Q: The target is an SH3b domain-containing protein from Cyanophyceae.

Target sequence: MFNFNKKLTAIAFSTLIATGGTLPVVAAQAQTPAEKLCRLRPGINPVCTVLVTARVGVNIRSGPGSNYKKIGTIPYQYDVNVRVRKSSRDWVKLADAPGWIHSKHLQMAGD

Starting minibinder: QPPVRILEVEVREVDGGRWYLVRTDRYPPALAYQRGDRFIAFRPRPASPSDEPQRPDLELAPDGRLYYRVGDDYIELTPEMRRRVRQ

Predicted starting complex, target first:
């Protein structure tokens, strides 16, 4: 069971010339908000520079979720380097220090 | 003009190191993480190139003293200032 709270593409594409076989079904996974923020592509996992856009700043959490302990704050208008992990969904990991921040409070530094 | 005044030094212990957030009377907060001899200072985005001298920073001296710096102001964050404010 895929534990993703996101749209699934119902269209399966198959191009197969086969005798007596069945195609395996490959489930598509939607991009997370963090992946969309950093415009990630397959095979690329770079450090992504983002800007804090929340005026009160963004909480730094001890894990990827609002139920994790707050361990700090990044102020408004700071650039920070982050890495995106698909398992962390909306949350991005700070690249240079411990903690996670929510992508909804961020934009790409170039935007 | 009067010297910069440090209003608050917030320290949080995380992953064997410390986050520092320093608020002053006139500049954006300064932010850094220290673990052992590794020190990572975060700086606010400058509004223009001419704002670079007015960007606050935190520096770790070789002797282990921690300083707040902006422009020509250079102020030690004393051990008393850095004592835990939050648990």
């Amino acid at each position: 069971m895929f534990n993703f709270n996101k749209k699934l593409t119902a269209i399966a594409f198959s191009t197969l010339i086969a005798t007596g076989g069945t195609l395996p079904v490959v489930a598509a996974q939607a991009q997370t908000p963090a992946e969309k923020l950093c415009r990630l592509r397959p095979g690329i996992n770079p450090v992504c520079t983002v800007l804090v856009t929340a005026r009160v700043g963004v909480n730094i959490r001890s894990g990827p979720g609002s139920n994790y302990k707050k361990i700090g704050t990044i102020p408004y208008q700071y650039d920070v380097n982050v890495r995106v992990r698909k398992s962390s969904r909306d949350w991005v990991k700070l690249a240079d220090a411990p903690g996670w921040i929510h992508s909804k409070h961020l934009q790409m530094a170039g935007d | 003009q009067p010297p910069v005044r440090i209003l608050e030094v917030e320290v949080r212990e995380v992953d064997g190191g410390r986050w520092y957030l320093v608020r002053t009377d006139r500049y954006p907060p300064a932010l850094a993480y220290q673990r052992g001899d590794r020190f990572i200072a975060f700086r606010p985005r400058p509004a223009s190139p001419s704002d670079e001298p007015q960007r606050p920073d935190l520096e770790l001296a070789p002797d282990g003293r921690l300083y707040y710096r902006v422009g020509d102001d250079y102020i030690e964050l004393t051990p008393e200032m850095r004592r835990r404010v939050r648990q």

All structures and binding effects discussed here are predicted by computation rather than measured.

Binder loop residue P29 rests on target P75 and hydrogen-bonds through its backbone to Y78, while I40, in strand 4, touches target D96. Do P29->A and I40->M together do anything to binding?

A: Yes, they are predicted to weaken it, so the starting design remains the template, the best so far. A29 keeps the hydrogen bond and M40 still meets target D96. The lost packing on P75 may be the cost, though neither substitution is tested alone.

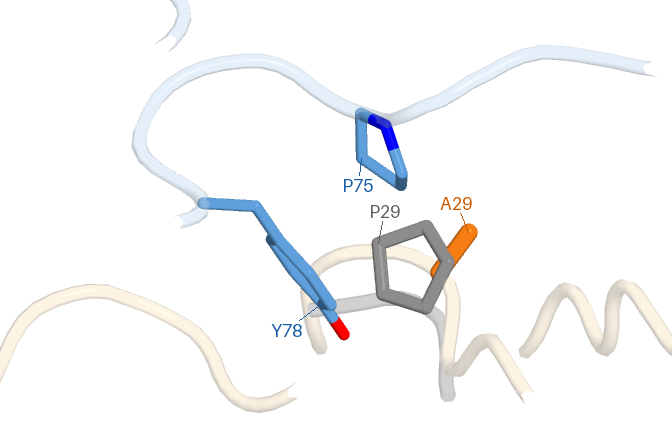
P29->A near target P75 and Y78, with the old side chain gray, the new one orange and target residues blue. Each close-up shows one of several predicted models, with close polar atoms joined by dashes; the text counts only contacts that most of the models share.

Q: L21, in strand 2, contacts target P75, and A30, in strand 3, grazes target Y78. Is L21->S with A30->V favourable?

A: It is predicted to be neutral, and the template stays. S21 has no lasting contact and V30 still only grazes Y78. Binder L31 leaves target Y78, while binder W19 gains a hydrogen bond to the backbone of target P98, so losses and gains may cancel.

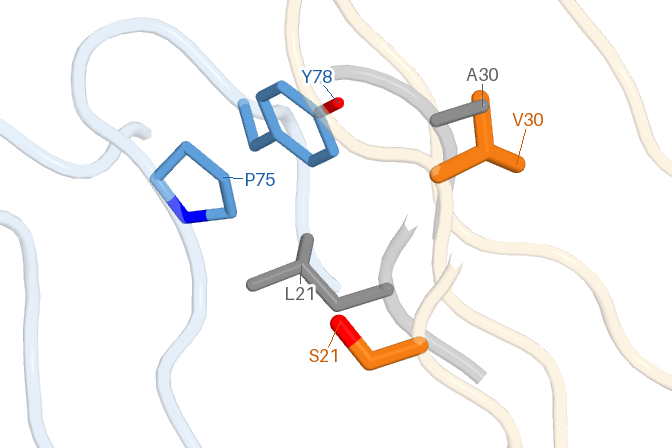
A30->V and L21->S beside target P75 and Y78.

Q: Y33, in strand 3, lies against target A97 and P98, and P29 against target P75. Gain, loss or no change from P29->D with Y33->L?

A: A large predicted loss, with no reliable placement of the binder. Removing the aromatic ring or bringing a charge to a nonpolar contact could each be responsible.

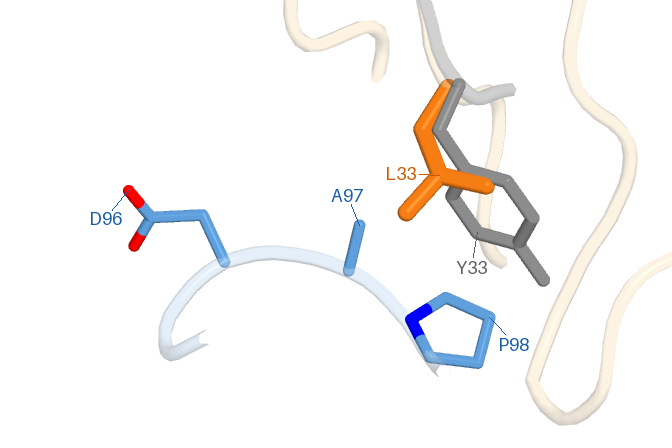
Y33->L laid onto the template's pose, with target D96, A97 and P98.

Q: V14, in strand 1, touches target I71 and P98, and loop residue P44 touches target Y78. Imagine a variant differing only by V14->I and P44->V. How does its affinity compare?

A: Its predicted affinity is lower, although both residues keep their partners. Binder R38 gains a salt bridge to target D96 and binder R43 a backbone hydrogen bond to target D79, while binder R45 loses its hydrogen bond to target A109. These contacts don't readily explain the decline.

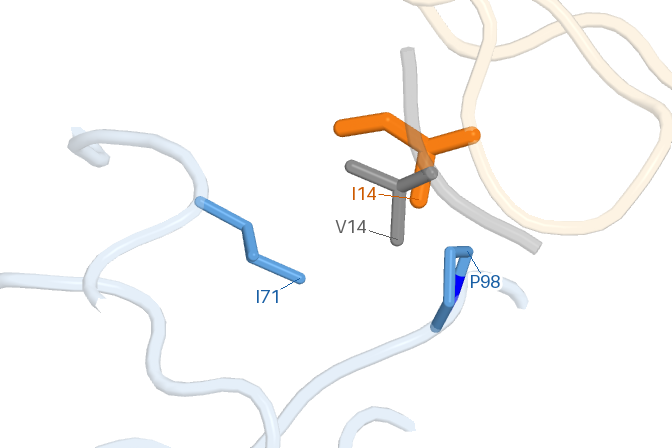
V14->I next to target I71 and P98.

Q: W19, in strand 2, sits against target I60, L94 and A97, and I40 against target D96. Would W19->Y with I40->Q hurt binding?

A: No, the pair is predicted to help, and this variant becomes the template. Y19 touches target I60, A97 and P98 and hydrogen-bonds to the P98 backbone. Q40 stays on D96, and binder L31 leaves target Y78. The smaller ring may fit better, or polar glutamine may better suit the acidic D96.

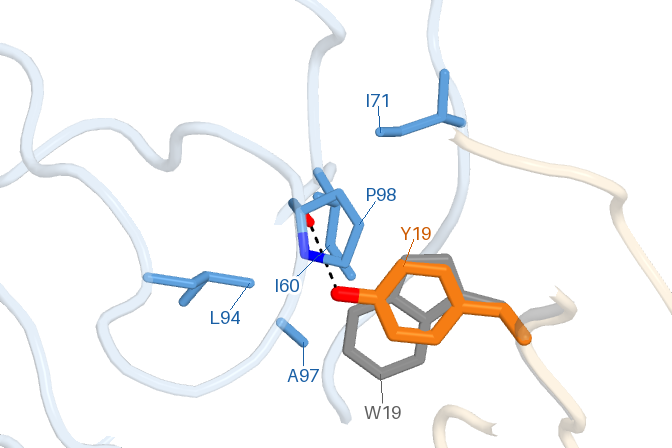
W19->Y among target I60, I71, L94, A97 and P98.

Q: Loop residue F42 nestles against target Y78, V80 and A97. Suppose F42->L goes in. What happens to binding?

A: Predicted binding drops sharply, and no dependable pose emerges. Leucine is also hydrophobic, so this patch probably demands a particular reach or shape too.

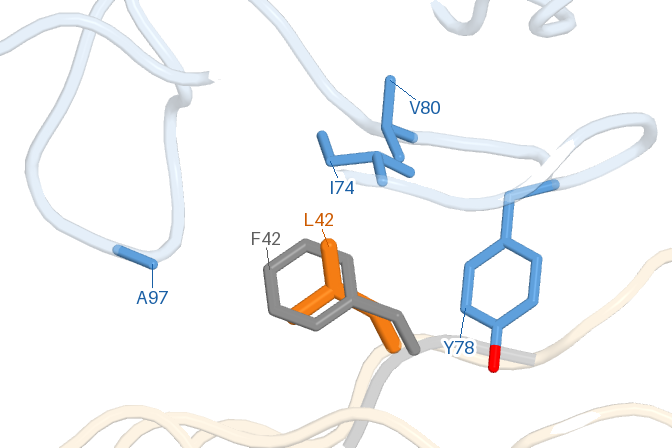
F42->L with target I74, Y78, V80 and A97.

Q: Does F42->M, at that same patch, affect binding at all?

A: Not really, by prediction, so the template keeps F42. M42 touches target I74 and V80. Binder R12 and Q40 gain hydrogen bonds to the backbones of target I71 and N81, while binder P29 loses its packing and R45 its bond to target A109. Long, flexible methionine may adapt where branched leucine cannot.

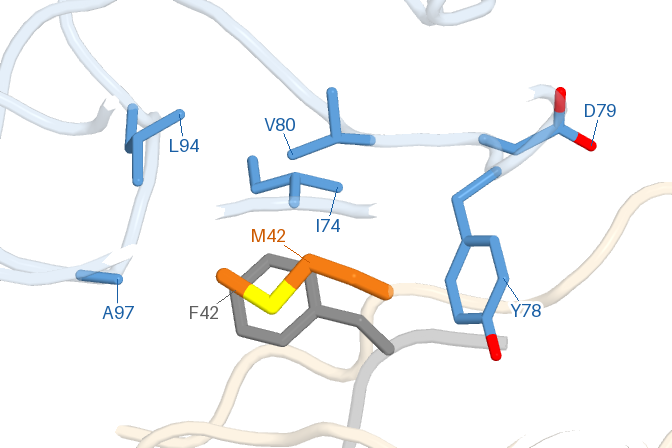
F42->M with target I74, Y78, V80 and A97.

Q: Loop residue R45 lies along target L51, D79 and A109, forming a salt bridge with D79 and hydrogen bonds to the Q77 and A109 backbones. Y33 covers target A97 and P98. Is Y33->R with R45->Q favourable?

A: No, it is predicted to be highly unfavourable, leaving the binder's position uncertain. Glutamine cannot form the salt bridge, and arginine brings charge to a nonpolar surface. Either could account for it.

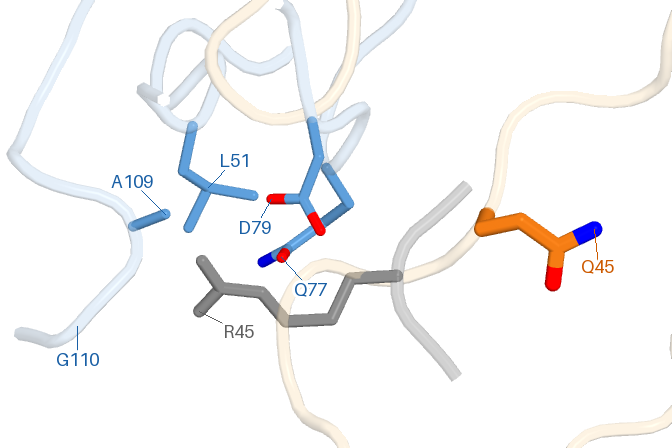
R45->Q laid onto the template's pose, with target L51, Q77, D79 and A109.

Q: In the same loop, R43 pairs backbone to backbone with target D79, and P44 leans on target Y78. Gain, loss or no change from R43->E with P44->D?

A: A heavy predicted loss, without a trustworthy bound arrangement. The new acids may repel target D79, and losing proline may loosen the loop.

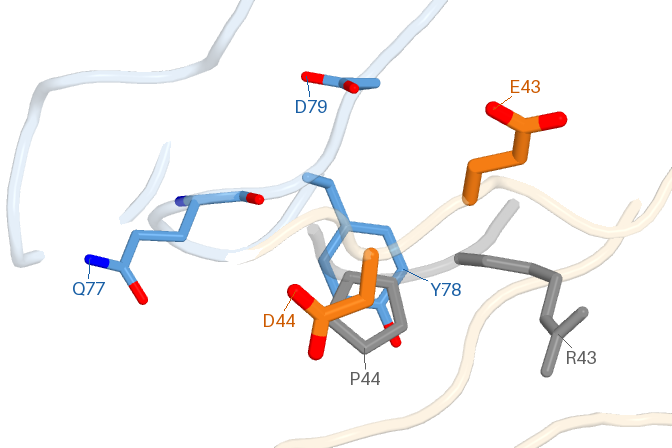
P44->D and R43->E near target Q77, Y78 and D79.

Q: Picture the template with F42->R and R45->H, replacing the ring on target Y78, V80 and A97 and the salt bridge to D79. How does affinity compare?

A: It is predicted to be far lower, and no clear complex forms in the model. Arginine probably suits the hydrophobic patch poorly, while the shorter, mostly neutral histidine is unlikely to replace R45. Their effects can't be separated.

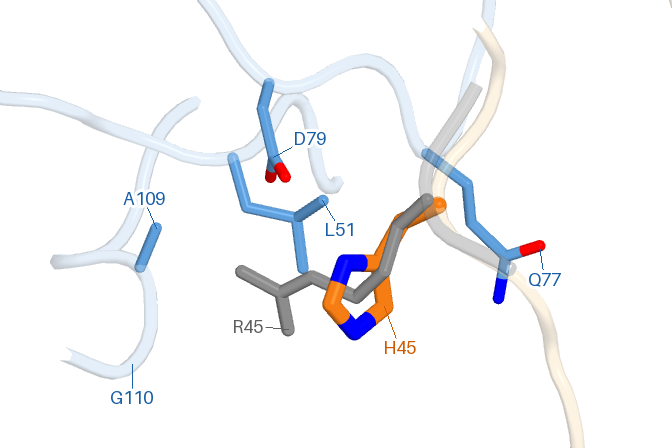
R45->H near target L51, Q77, D79 and A109.

Q: Y19 contacts target I60, A97 and P98, with a hydrogen bond to the last. Would Y19->I hurt?

A: Yes, it's predicted to hurt badly, with no settled docking position. Isoleucine presumably cannot span the surface that tyrosine or tryptophan covers, and its side chain offers no hydrogen bond.

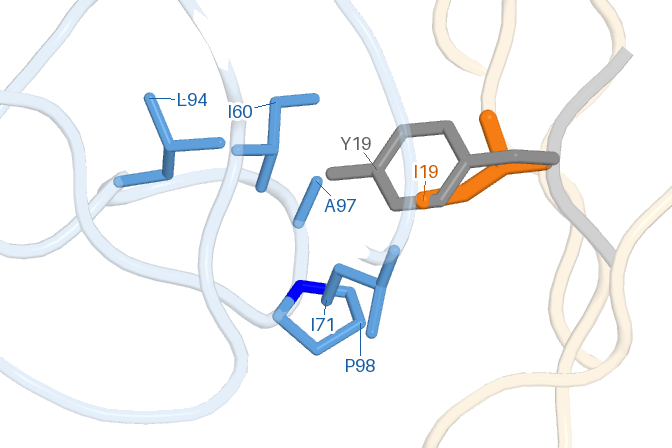
Y19->I among target I60, I71, L94, A97 and P98.

Q: V14 meets target I71 and P98, and loop residue D15 also touches P98. What happens to binding with V14->E and D15->E?

A: Predicted binding decreases. Both glutamates keep those contacts, and binder R12 no longer sits near the like charge of target K70, so the contacts give no clear cause. A larger, charged residue may be unwelcome beside nonpolar I71.

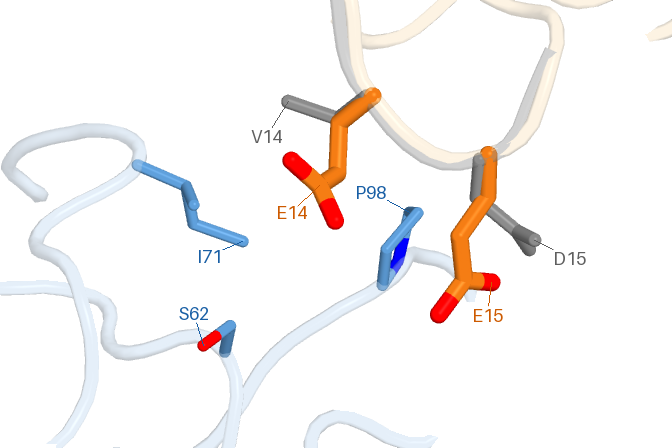
V14->E and D15->E beside target S62, I71 and P98.

Q: R12, in strand 1, touches target I71 near K70, and loop residue P28 just brushes target Y78. Do R12->K and P28->W do anything to binding?

A: Yes, they weaken it in the prediction. K12 keeps I71 and avoids the close approach to K70, while W28 reaches target Y76. Those changes look harmless and leave the loss unexplained.

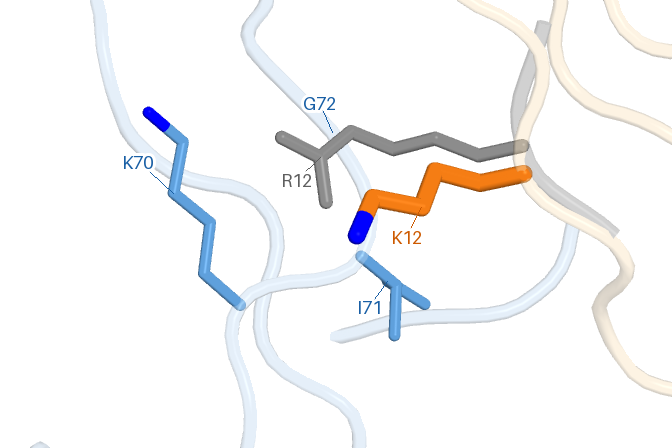
R12->K beside target K70, I71 and G72.

Q: Q40 rests on target D96, and R43 has its backbone bond to target D79. Is Q40->H with R43->L favourable?

A: Yes, the prediction is favourable, and both substitutions enter the template. The contacts stay the same and don't explain why. Histidine may fit D96 better, or leucine may steady the loop, but neither can be credited alone.

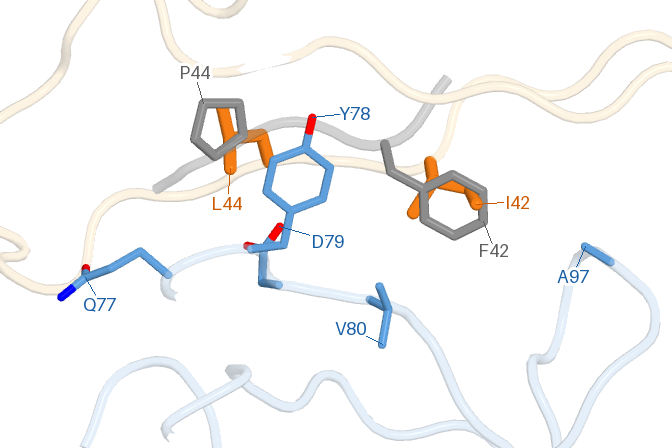
F42->I and P44->L near target Y78, V80 and A97.

Q: Ahead of that update comes a variant of the template still bearing Q40 and R43. F42 contacts target Y78, V80 and A97, and P44 also touches Y78. Gain, loss or no change from F42->I with P44->L?

A: A large predicted loss, with no credible pose. Branched isoleucine may share leucine's poor fit at position 42, and losing proline may add to it. The variant with Q40->H and R43->L is the one carried forward.

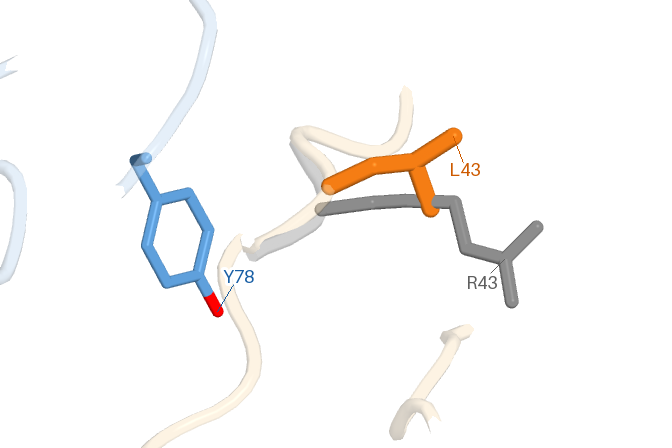
R43->L beside target Y78.

Q: V14 still touches target I71 and P98. Would V14->A hurt binding?

A: No, it is predicted to help, and it joins the template. A14 touches only I71, but binder R12, Y19 and L21 gain packing on target K70, I71 and P75, respectively. The smaller side chain may let its neighbours settle closer.

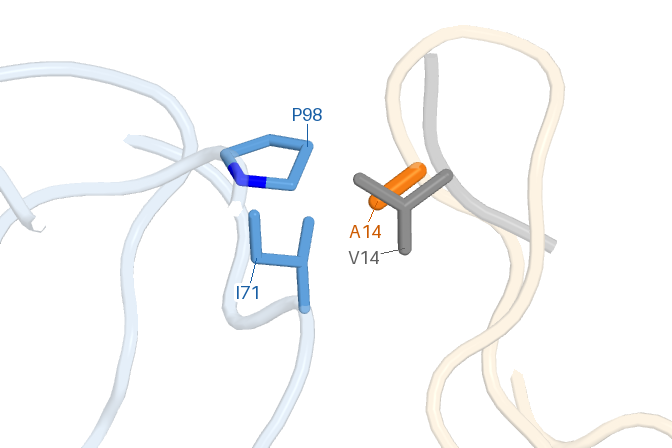
V14->A next to target I71 and P98.

Q: Y19 now covers target I60, I71, A97 and P98 and hydrogen-bonds to the P98 backbone. What happens to binding with Y19->F?

A: Predicted binding stays put, and the template keeps Y19. F19 retains the packing without the hydrogen bond, suggesting that the ring matters more than the hydroxyl.

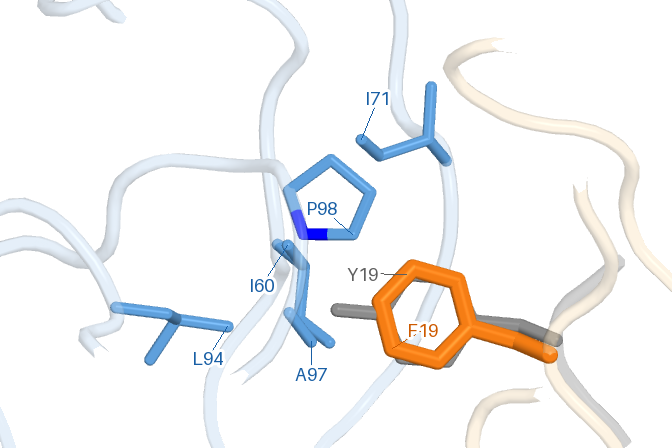
Y19->F among target I60, I71, L94, A97 and P98.

Q: Which design is best overall?

A: The one carrying V14->A, W19->Y, I40->H (by way of glutamine) and R43->L. It is predicted to bind far better than the start, with a confidently modelled interface.

Final sequence: QPPVRILEVEVREADGGRYYLVRTDRYPPALAYQRGDRFHAFLPRPASPSDEPQRPDLELAPDGRLYYRVGDDYIELTPEMRRRVRQ

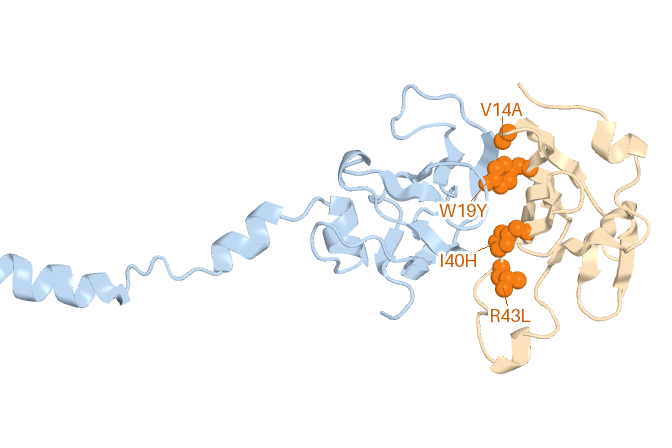
The final complex, with the target pale blue, the binder pale orange and side chains that differ from the start as orange spheres.

Q: What does this target want from a binder?

A: The predictions favour an aromatic ring at binder position 19, tyrosine or phenylalanine, over target I60, I71, A97 and P98. They favour phenylalanine or flexible methionine at 42, against the patch around target V80, and a small residue at 14, beside target I71.

Paired substitutions give less certain support for keeping Y33 on target A97 and P98, the prolines at 29 and 44, and R45 with its salt bridge to target D79. Histidine at 40 and leucine at 43 are favoured together.

The predictions argue against isoleucine at 19 and leucine at 42. From pairs, they also discourage isoleucine at 42, charges on the nonpolar contacts and acidic residues near target D79.